# Editing an antibody Fv against a type II secretion system F family protein

The target is a type II secretion system F family protein from an Armatimonadota bacterium, possibly a single domain of it: MTVSPTELDDFTRAFSSRVDSGESLTAVLGTLATTATNPTLSQAAADLVNDLRGGATLSQGMAKHPSVFDDEYRTVIRRGEATGRLDDALRILA

The starting binder is an antibody Fv: VH: EVQLVESGGGLVQPGGSLRLSCATSGYTFTDYRIHWMRQAPGKGLEWVAGIYPDRGTTSHNQRFMDRFTISVDKSTSTAYMQMNSLRAEDTAVYYCARGRSRSVSSGSGALRVWGQGTLVTVSS VL: DIQMTQSPSSLSASVGDRVTITCRASQDILGVLNWYQQKPGKAPKLLIYYADNLQSGVPSRFSGSGSGTDYTLTISSLQPEDFATYYCQQRYGSLRTFGQGTKVEIK

Predicted structure:
């Protein structure tokens, strides 16, 4: 099922909000996997949890889901990771 | 091939109205924001407004929001800009453009695909 | 509102020259800045997005850099087809603003 820009935007706002509250990436993505109504987006979030636990970066995990997280989305995330400013990156995307 | 084509420009008297169209093709219309820019003769670019077709949500440069409104027709994949109470300073080429990214908020806000522009001349 | 100031407003240079155009924001825009090229009578063309990412199909002589309030577009070796006006554009704020433009003329 295709993820609409609205669904991705809602997902990203929730992601940003929960990261801003201080939750870990795996905790936030685990919650988003259960609350997302689009099954493609739910599965992508669950896969990202597994990727992070396996030592991949968020942007590396997102690269496995290019129909959800396009190259520009991932570019913003990668810069946030590299600069220690992932919260800012999510707010830019939100 | 992704294409945007503006139409509806022309000569209009001060105080008049004009409706511009931005016909789109080659992509899923509801997946991307559409933005309107203008460029007065010999001048720089100015952002006017944007619309996200799926939700119908708009963002506006406050300089224009009392006179210019934007809308979409999903069935024809066309965006519109209604311009009212036109003034001489509204004389410009008007462009529509589509975002680079599918995301509504898409990071950079870069405008990848542009139409050719349509000229609006407001002159007595 | 975030103001974008480009400098210089115009310049003349020879084929092969390194050209540098700057854009200054009135506040930190966290790299949310794009560069466009516009030739007379044509629509703008995206060159660089998100400060330093080269758009597909754009020649590698174009590059972007910068952070915070200060951003730079560089043309490493100016070509005759690079005669154009260049604009920066930010979207970090709610209002999308363009710089006033920099006209590049080939000597």

H: and L: mark the binder's heavy and light chains, each numbered sequentially rather than by an antibody scheme. Residues without a prefix belong to the target.

The site spans helical residues P5, T6, D9, D10, E72, T75, V76, R79, D88, I92 and L93, and loop residues V3, S4, D70, R85 and A94. Initially, the heavy chain covers the N-terminal stretch and the acidic patch from D70 to E72, while the light chain lies over T75, V76, R79 and I92.

The verdicts on binding rest on computed structures, and neither is measured. Each mutant is built on and compared with the incumbent, the best design so far.

## H:D54->E and H:R102->S

Predicted binding is reduced when H:D54->E in CDR-H2 accompanies H:R102->S in CDR-H3. The longer glutamate loses the aspartate's hydrogen bond to T6. The serine only grazes D70, whereas the arginine lay against P5 and hydrogen-bonded to the V3 backbone. A looser hold on the N-terminal stretch probably outweighs a new salt bridge between L:D28 and R85.

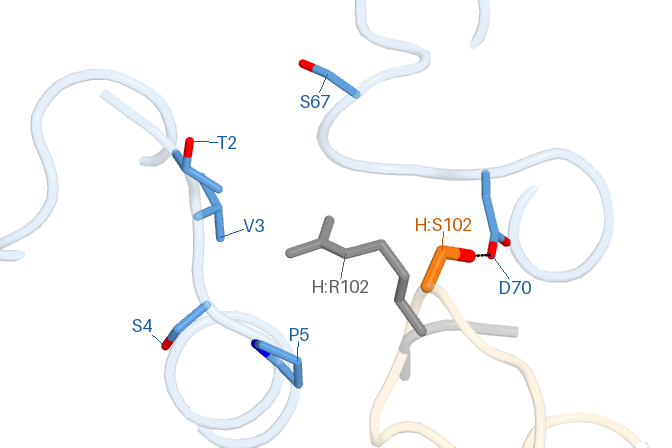
H:R102->S near V3, P5 and D70, with the old side chain gray, the new one orange and target residues blue. Dashes in these pictures mark polar contacts in a single prediction; a bond that most other predictions lack is treated as absent in the text.

## H:R100->G and H:S101->I

With H:R100->G and H:S101->I, both in CDR-H3, predicted affinity is far lower, and the complex cannot be modelled reliably. In the incumbent, H:R100 forms salt bridges with D71 and E72, and H:S101 hydrogen-bonds to D70. Neither replacement side chain offers charge or a hydrogen-bond donor, which plausibly leaves the acidic patch unsatisfied.

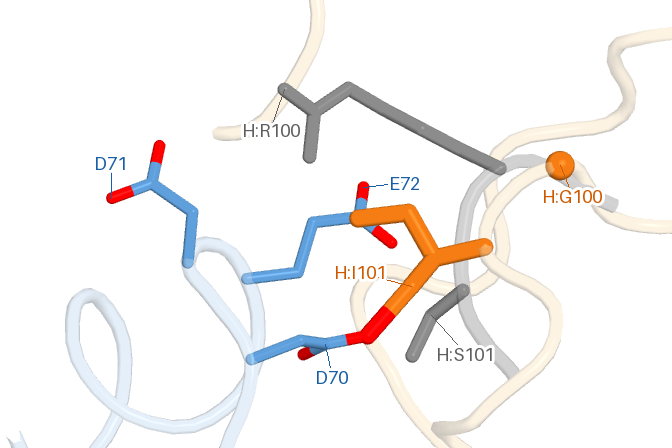
H:R100->G and H:S101->I beside D70, D71 and E72.

## H:R102->V and L:N53->S

Pairing H:R102->V with L:N53->S in CDR-L2 sharply reduces predicted binding. No trustworthy arrangement emerges. Valine cannot reproduce the arginine's hydrogen bond to V3 and may be too short to cover P5. L:N53 only skims T75 and R79, so the arginine is the likelier loss, though the pair cannot establish this.

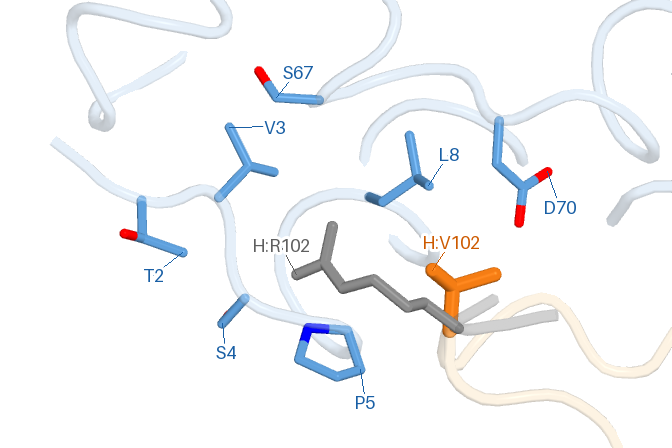
H:R102->V near V3, S4 and P5.

## H:S108->I

Predicted affinity is higher with H:S108->I in CDR-H3. Serine hydrogen-bonds to E72 through both side chain and backbone. Isoleucine keeps the backbone bond and rests against E72 and V76, while H:S101 gains a hydrogen bond to E72. Covering the nonpolar V76 appears to be worth more than the hydroxyl, even though L:Y49 loses its contacts with D71 and E72. This mutant becomes the incumbent.

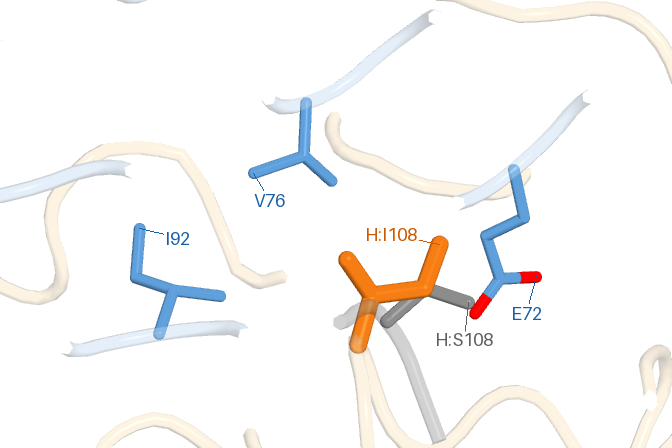
H:S108->I with E72, V76 and I92.

## H:S101->Y

The edit H:S101->Y lowers predicted affinity. The small serine sits against E72 and hydrogen-bonds to it, but tyrosine merely brushes D70. H:R112 gains a salt bridge with E72, while H:D31 loses contact with P5. The ring may be too bulky for this position, disturbing the heavy chain's seating.

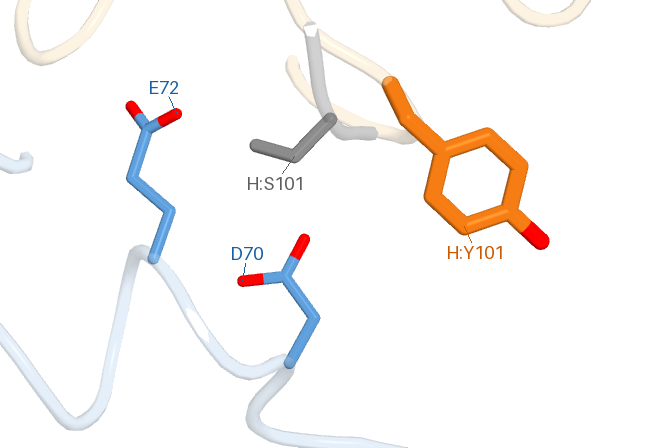
H:S101->Y beside D70 and E72.

## H:R100->W and H:I108->H

Predicted binding falls steeply for the CDR-H3 pair H:R100->W and H:I108->H. The model finds no convincing placement for the Fv. Tryptophan removes the charge facing D71 and E72, and histidine puts a polar ring where isoleucine covered V76. Either could be responsible.

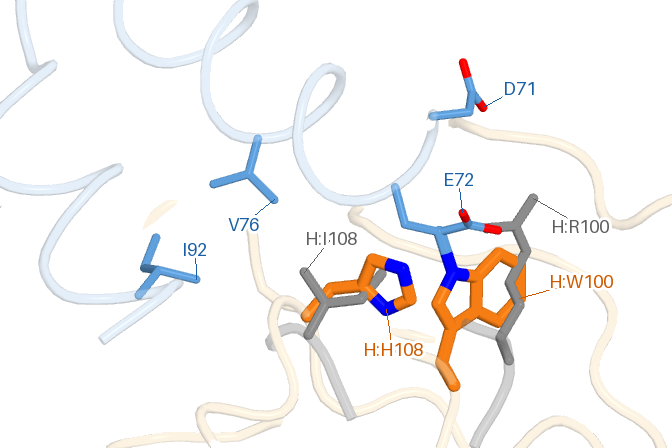
H:R100->W and H:I108->H near D71, E72 and V76.

## L:D52->N

Predicted binding is essentially unchanged by L:D52->N in CDR-L2. The salt bridge with R79 becomes a hydrogen bond, suggesting that a neutral polar partner serves this arginine about as well as an acid. The bond from H:S101 to E72 also disappears, at no evident net cost. The incumbent keeps its aspartate.

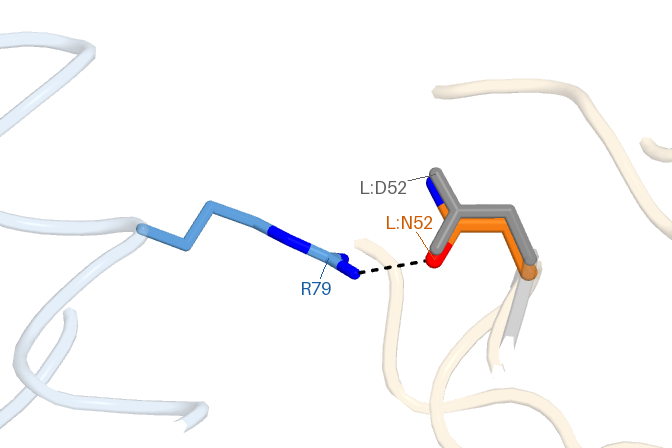
L:D52->N next to R79.

## H:R100->Q and H:S105->G

Together, H:R100->Q and H:S105->G in CDR-H3 give lower predicted affinity. Glutamine scarcely reaches E72, and the salt bridges are gone. Glycine gives up the serine's hydrogen bond to the A94 backbone, but H:S106 takes that bond over. This compensation points to the missing positive charge as the more probable cause.

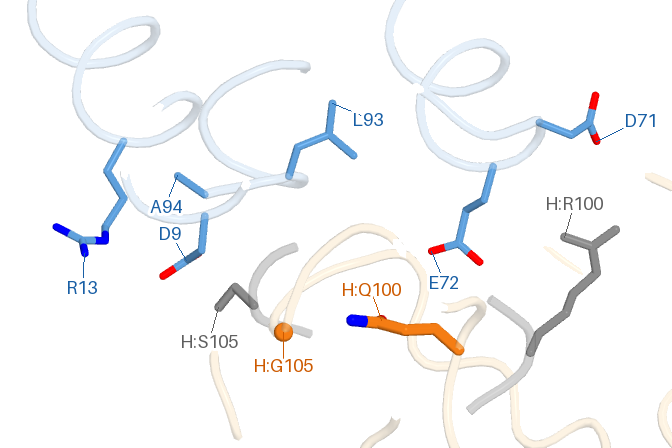
H:R100->Q and H:S105->G with D71, E72, L93 and A94.

## H:D54->E and L:N53->I

Predicted affinity is much higher when H:D54->E is combined with L:N53->I. The contacts do not explain the gain: glutamate again loses the hydrogen bond to T6, and isoleucine, like asparagine, only skims T75 and R79. A nonpolar side chain may suit that edge of the interface, but neither edit is tested alone. Both pass into the new incumbent.

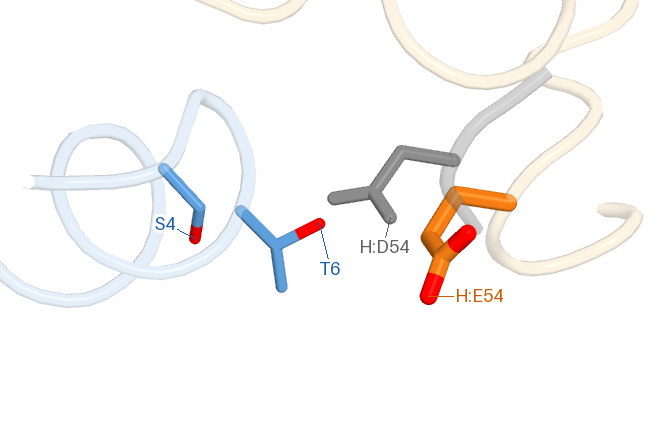
H:D54->E near S4 and T6.

## H:S103->G and H:I108->S

The CDR-H3 edits H:S103->G and H:I108->S greatly reduce predicted binding. Position H:103 makes only glancing contact with P5 before and after. Serine at H:108 restores the side-chain hydrogen bond to E72 but gives up V76, reversing the earlier favorable exchange. Glycine may add to the cost by making the loop more flexible.

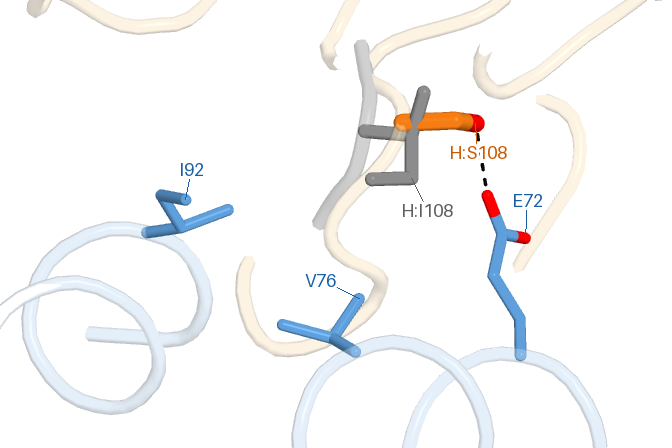
H:I108->S with E72, V76 and I92.

## H:I34->M and H:Y52->D

Predicted binding improves with H:I34->M in CDR-H1 and H:Y52->D in CDR-H2. Neither new residue makes lasting contact with the target, and the tyrosine's hydrogen bond to T6 is lost. The gains lie elsewhere: H:G107 forms a backbone-to-backbone hydrogen bond with I92, while L:Y92 leans on I92 and hydrogen-bonds to D88. The pair may let the Fv settle closer to that helix, and both edits are carried forward.

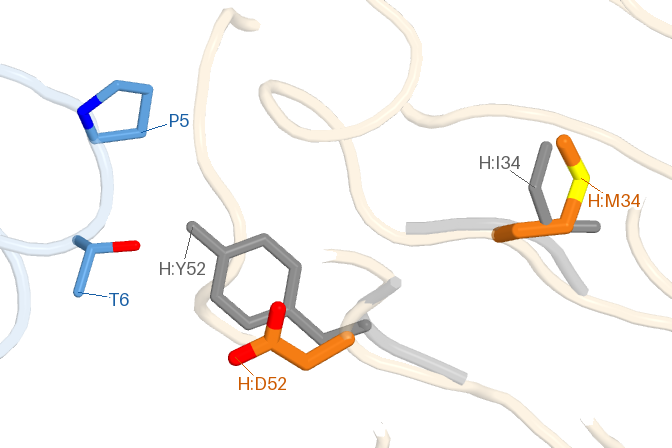
H:Y52->D and H:I34->M, with P5 and T6.

## L:Y50->S

L:Y50->S in CDR-L2 leaves predicted affinity far lower. Tyrosine spreads across T75, V76 and R79, with its backbone hydrogen-bonded to R79, whereas serine hardly reaches E72 and R79. The Fv shifts, H:I108 leaves V76, and H:G107 loses its bond to I92. The ring thus seems to position the binder as well as cover this helix.

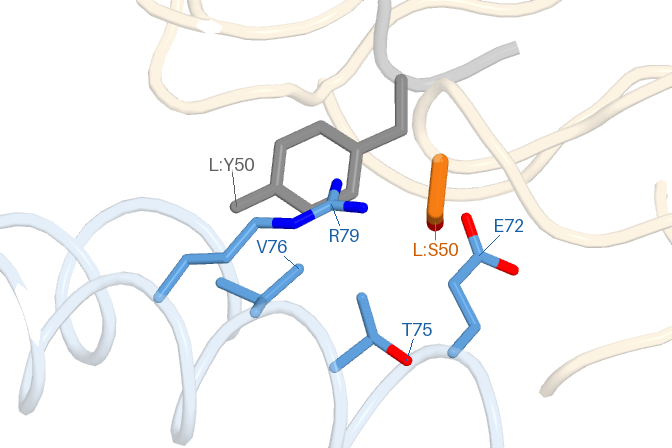
L:Y50->S facing E72, T75, V76 and R79.

## H:S103->G and L:Y49->S

Combining H:S103->G with the framework edit L:Y49->S reduces predicted binding substantially. The new serine hydrogen-bonds to E72, which the tyrosine only grazed, and H:103 stays peripheral. However, L:Y92 loses D88 and I92. Both edits remove bulk that may support nearby loops, and the glycine has now appeared in two much poorer mutants, though never alone.

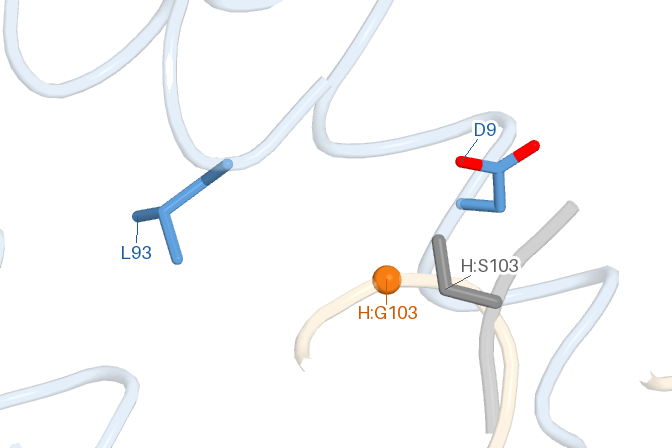
H:S103->G near D9 and L93, with the old binder laid onto the new pose.

## L:Y50->F

Predicted affinity drops markedly with L:Y50->F. Phenylalanine retains the packing against T75, V76 and R79 and the backbone bond to R79, so the local contacts do not account for the drop. Elsewhere, H:R33 comes close to the like-charged R13, although H:R112 gains a salt bridge with E72. Taken with the serine mutant, this suggests that ring and hydroxyl are needed together.

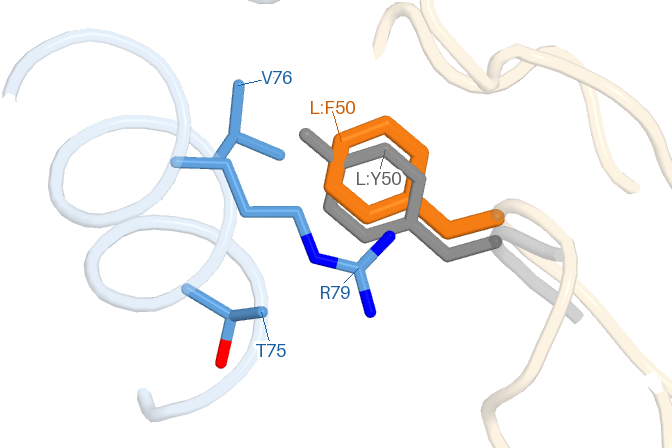
L:Y50->F against T75, V76 and R79.

## H:R102->D and H:G107->S

For H:R102->D with H:G107->S, both in CDR-H3, predicted binding is severely reduced. No dependable complex is obtained. Aspartate replaces the long side chain lying on P5 and brings negative charge toward an already acidic surface. Serine may crowd the close backbone approach that glycine makes to I92.

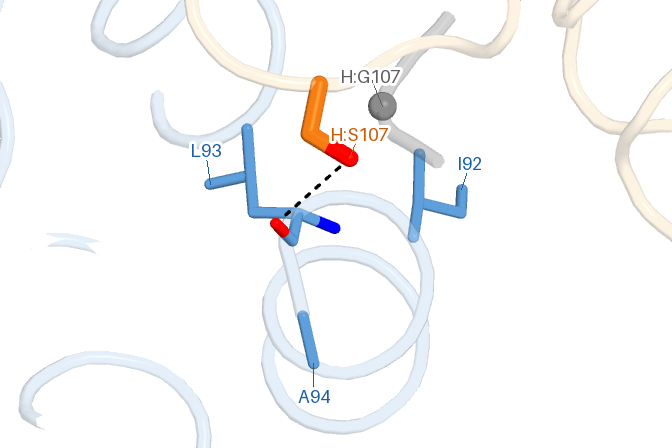
H:G107->S near I92, L93 and A94.

## H:I108->M

The edit H:I108->M gives much lower predicted affinity. Methionine still lies against E72 and V76, but the neighboring H:G107 loses its bond to I92, and H:D52 approaches the like-charged D9. Hydrophobicity alone appears insufficient: the compact, branched isoleucine may hold the loop in a shape that flexible methionine does not.

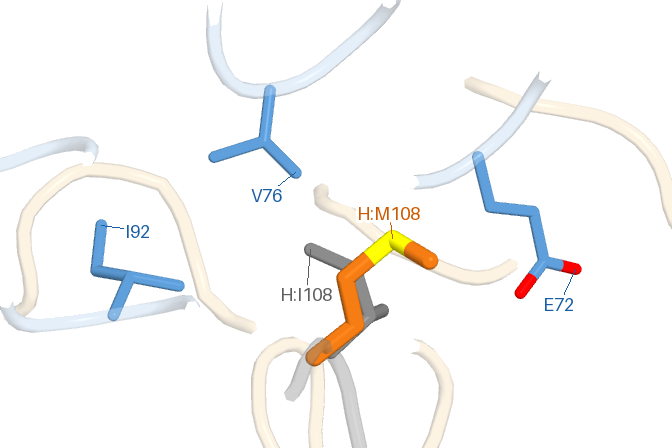
H:I108->M with E72, V76 and I92.

## H:E54->P and L:D28->E

Predicted binding is strongly reduced by H:E54->P in CDR-H2 together with L:D28->E in CDR-L1. Proline loses the faint contact with T6 and may distort its loop. Glutamate keeps the aspartate's charge but not its salt bridge with R85, and L:L30 slips off I92. Reach may matter as well as charge here, although the two effects are not separated.

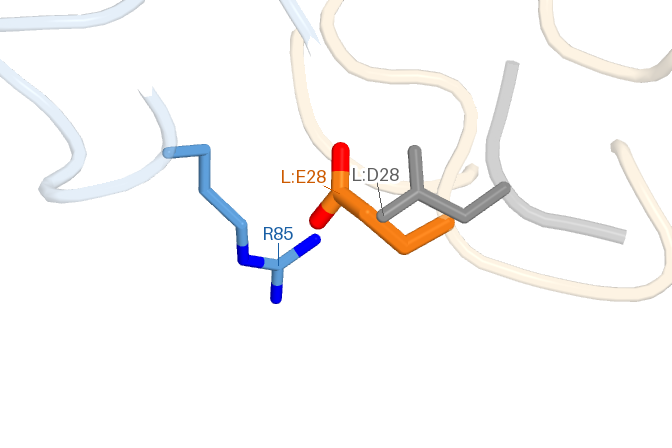
L:D28->E beside R85.

## What this target wants from a binder

The best design carries H:I34->M, H:Y52->D, H:D54->E, H:S108->I and L:N53->I, and its predicted affinity is far higher than that of the starting Fv: VH: EVQLVESGGGLVQPGGSLRLSCATSGYTFTDYRMHWMRQAPGKGLEWVAGIDPERGTTSHNQRFMDRFTISVDKSTSTAYMQMNSLRAEDTAVYYCARGRSRSVSSGIGALRVWGQGTLVTVSS VL: DIQMTQSPSSLSASVGDRVTITCRASQDILGVLNWYQQKPGKAPKLLIYYADILQSGVPSRFSGSGSGTDYTLTISSLQPEDFATYYCQQRYGSLRTFGQGTKVEIK

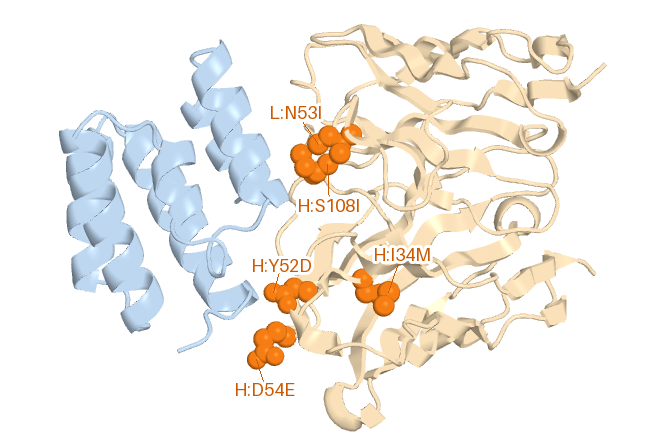
The whole final complex, with the target pale blue, the binder pale orange and side chains that differ from the start as orange spheres.

The predictions favor close coverage of the helix bearing E72, T75, V76 and R79. Single edits support tyrosine at L:50 over serine or phenylalanine, isoleucine at H:108 over serine or methionine, and a small serine at H:101 over tyrosine. At L:52, either aspartate or asparagine can partner R79.

Paired edits, which are less decisive, favor arginine at H:100 facing E72, arginine at H:102 over P5, and aspartate at L:28 facing R85. They also favor glycine at H:107, whose backbone meets I92 alongside L:L30, L:V32 and L:Y92. H:R55 supplies positive charge to D9 and D10 in the final model, but is untested. The hydrogen bonds from CDR-H2 to T6 appear dispensable.

The changes to avoid are those that remove positive charge from CDR-H3, uncover V76 or loosen the contacts around I92, with glycine at H:103 and proline at H:54 also suspect. Conservative substitutions deserve caution too, since a side chain can keep the same contacts and still lower predicted affinity considerably.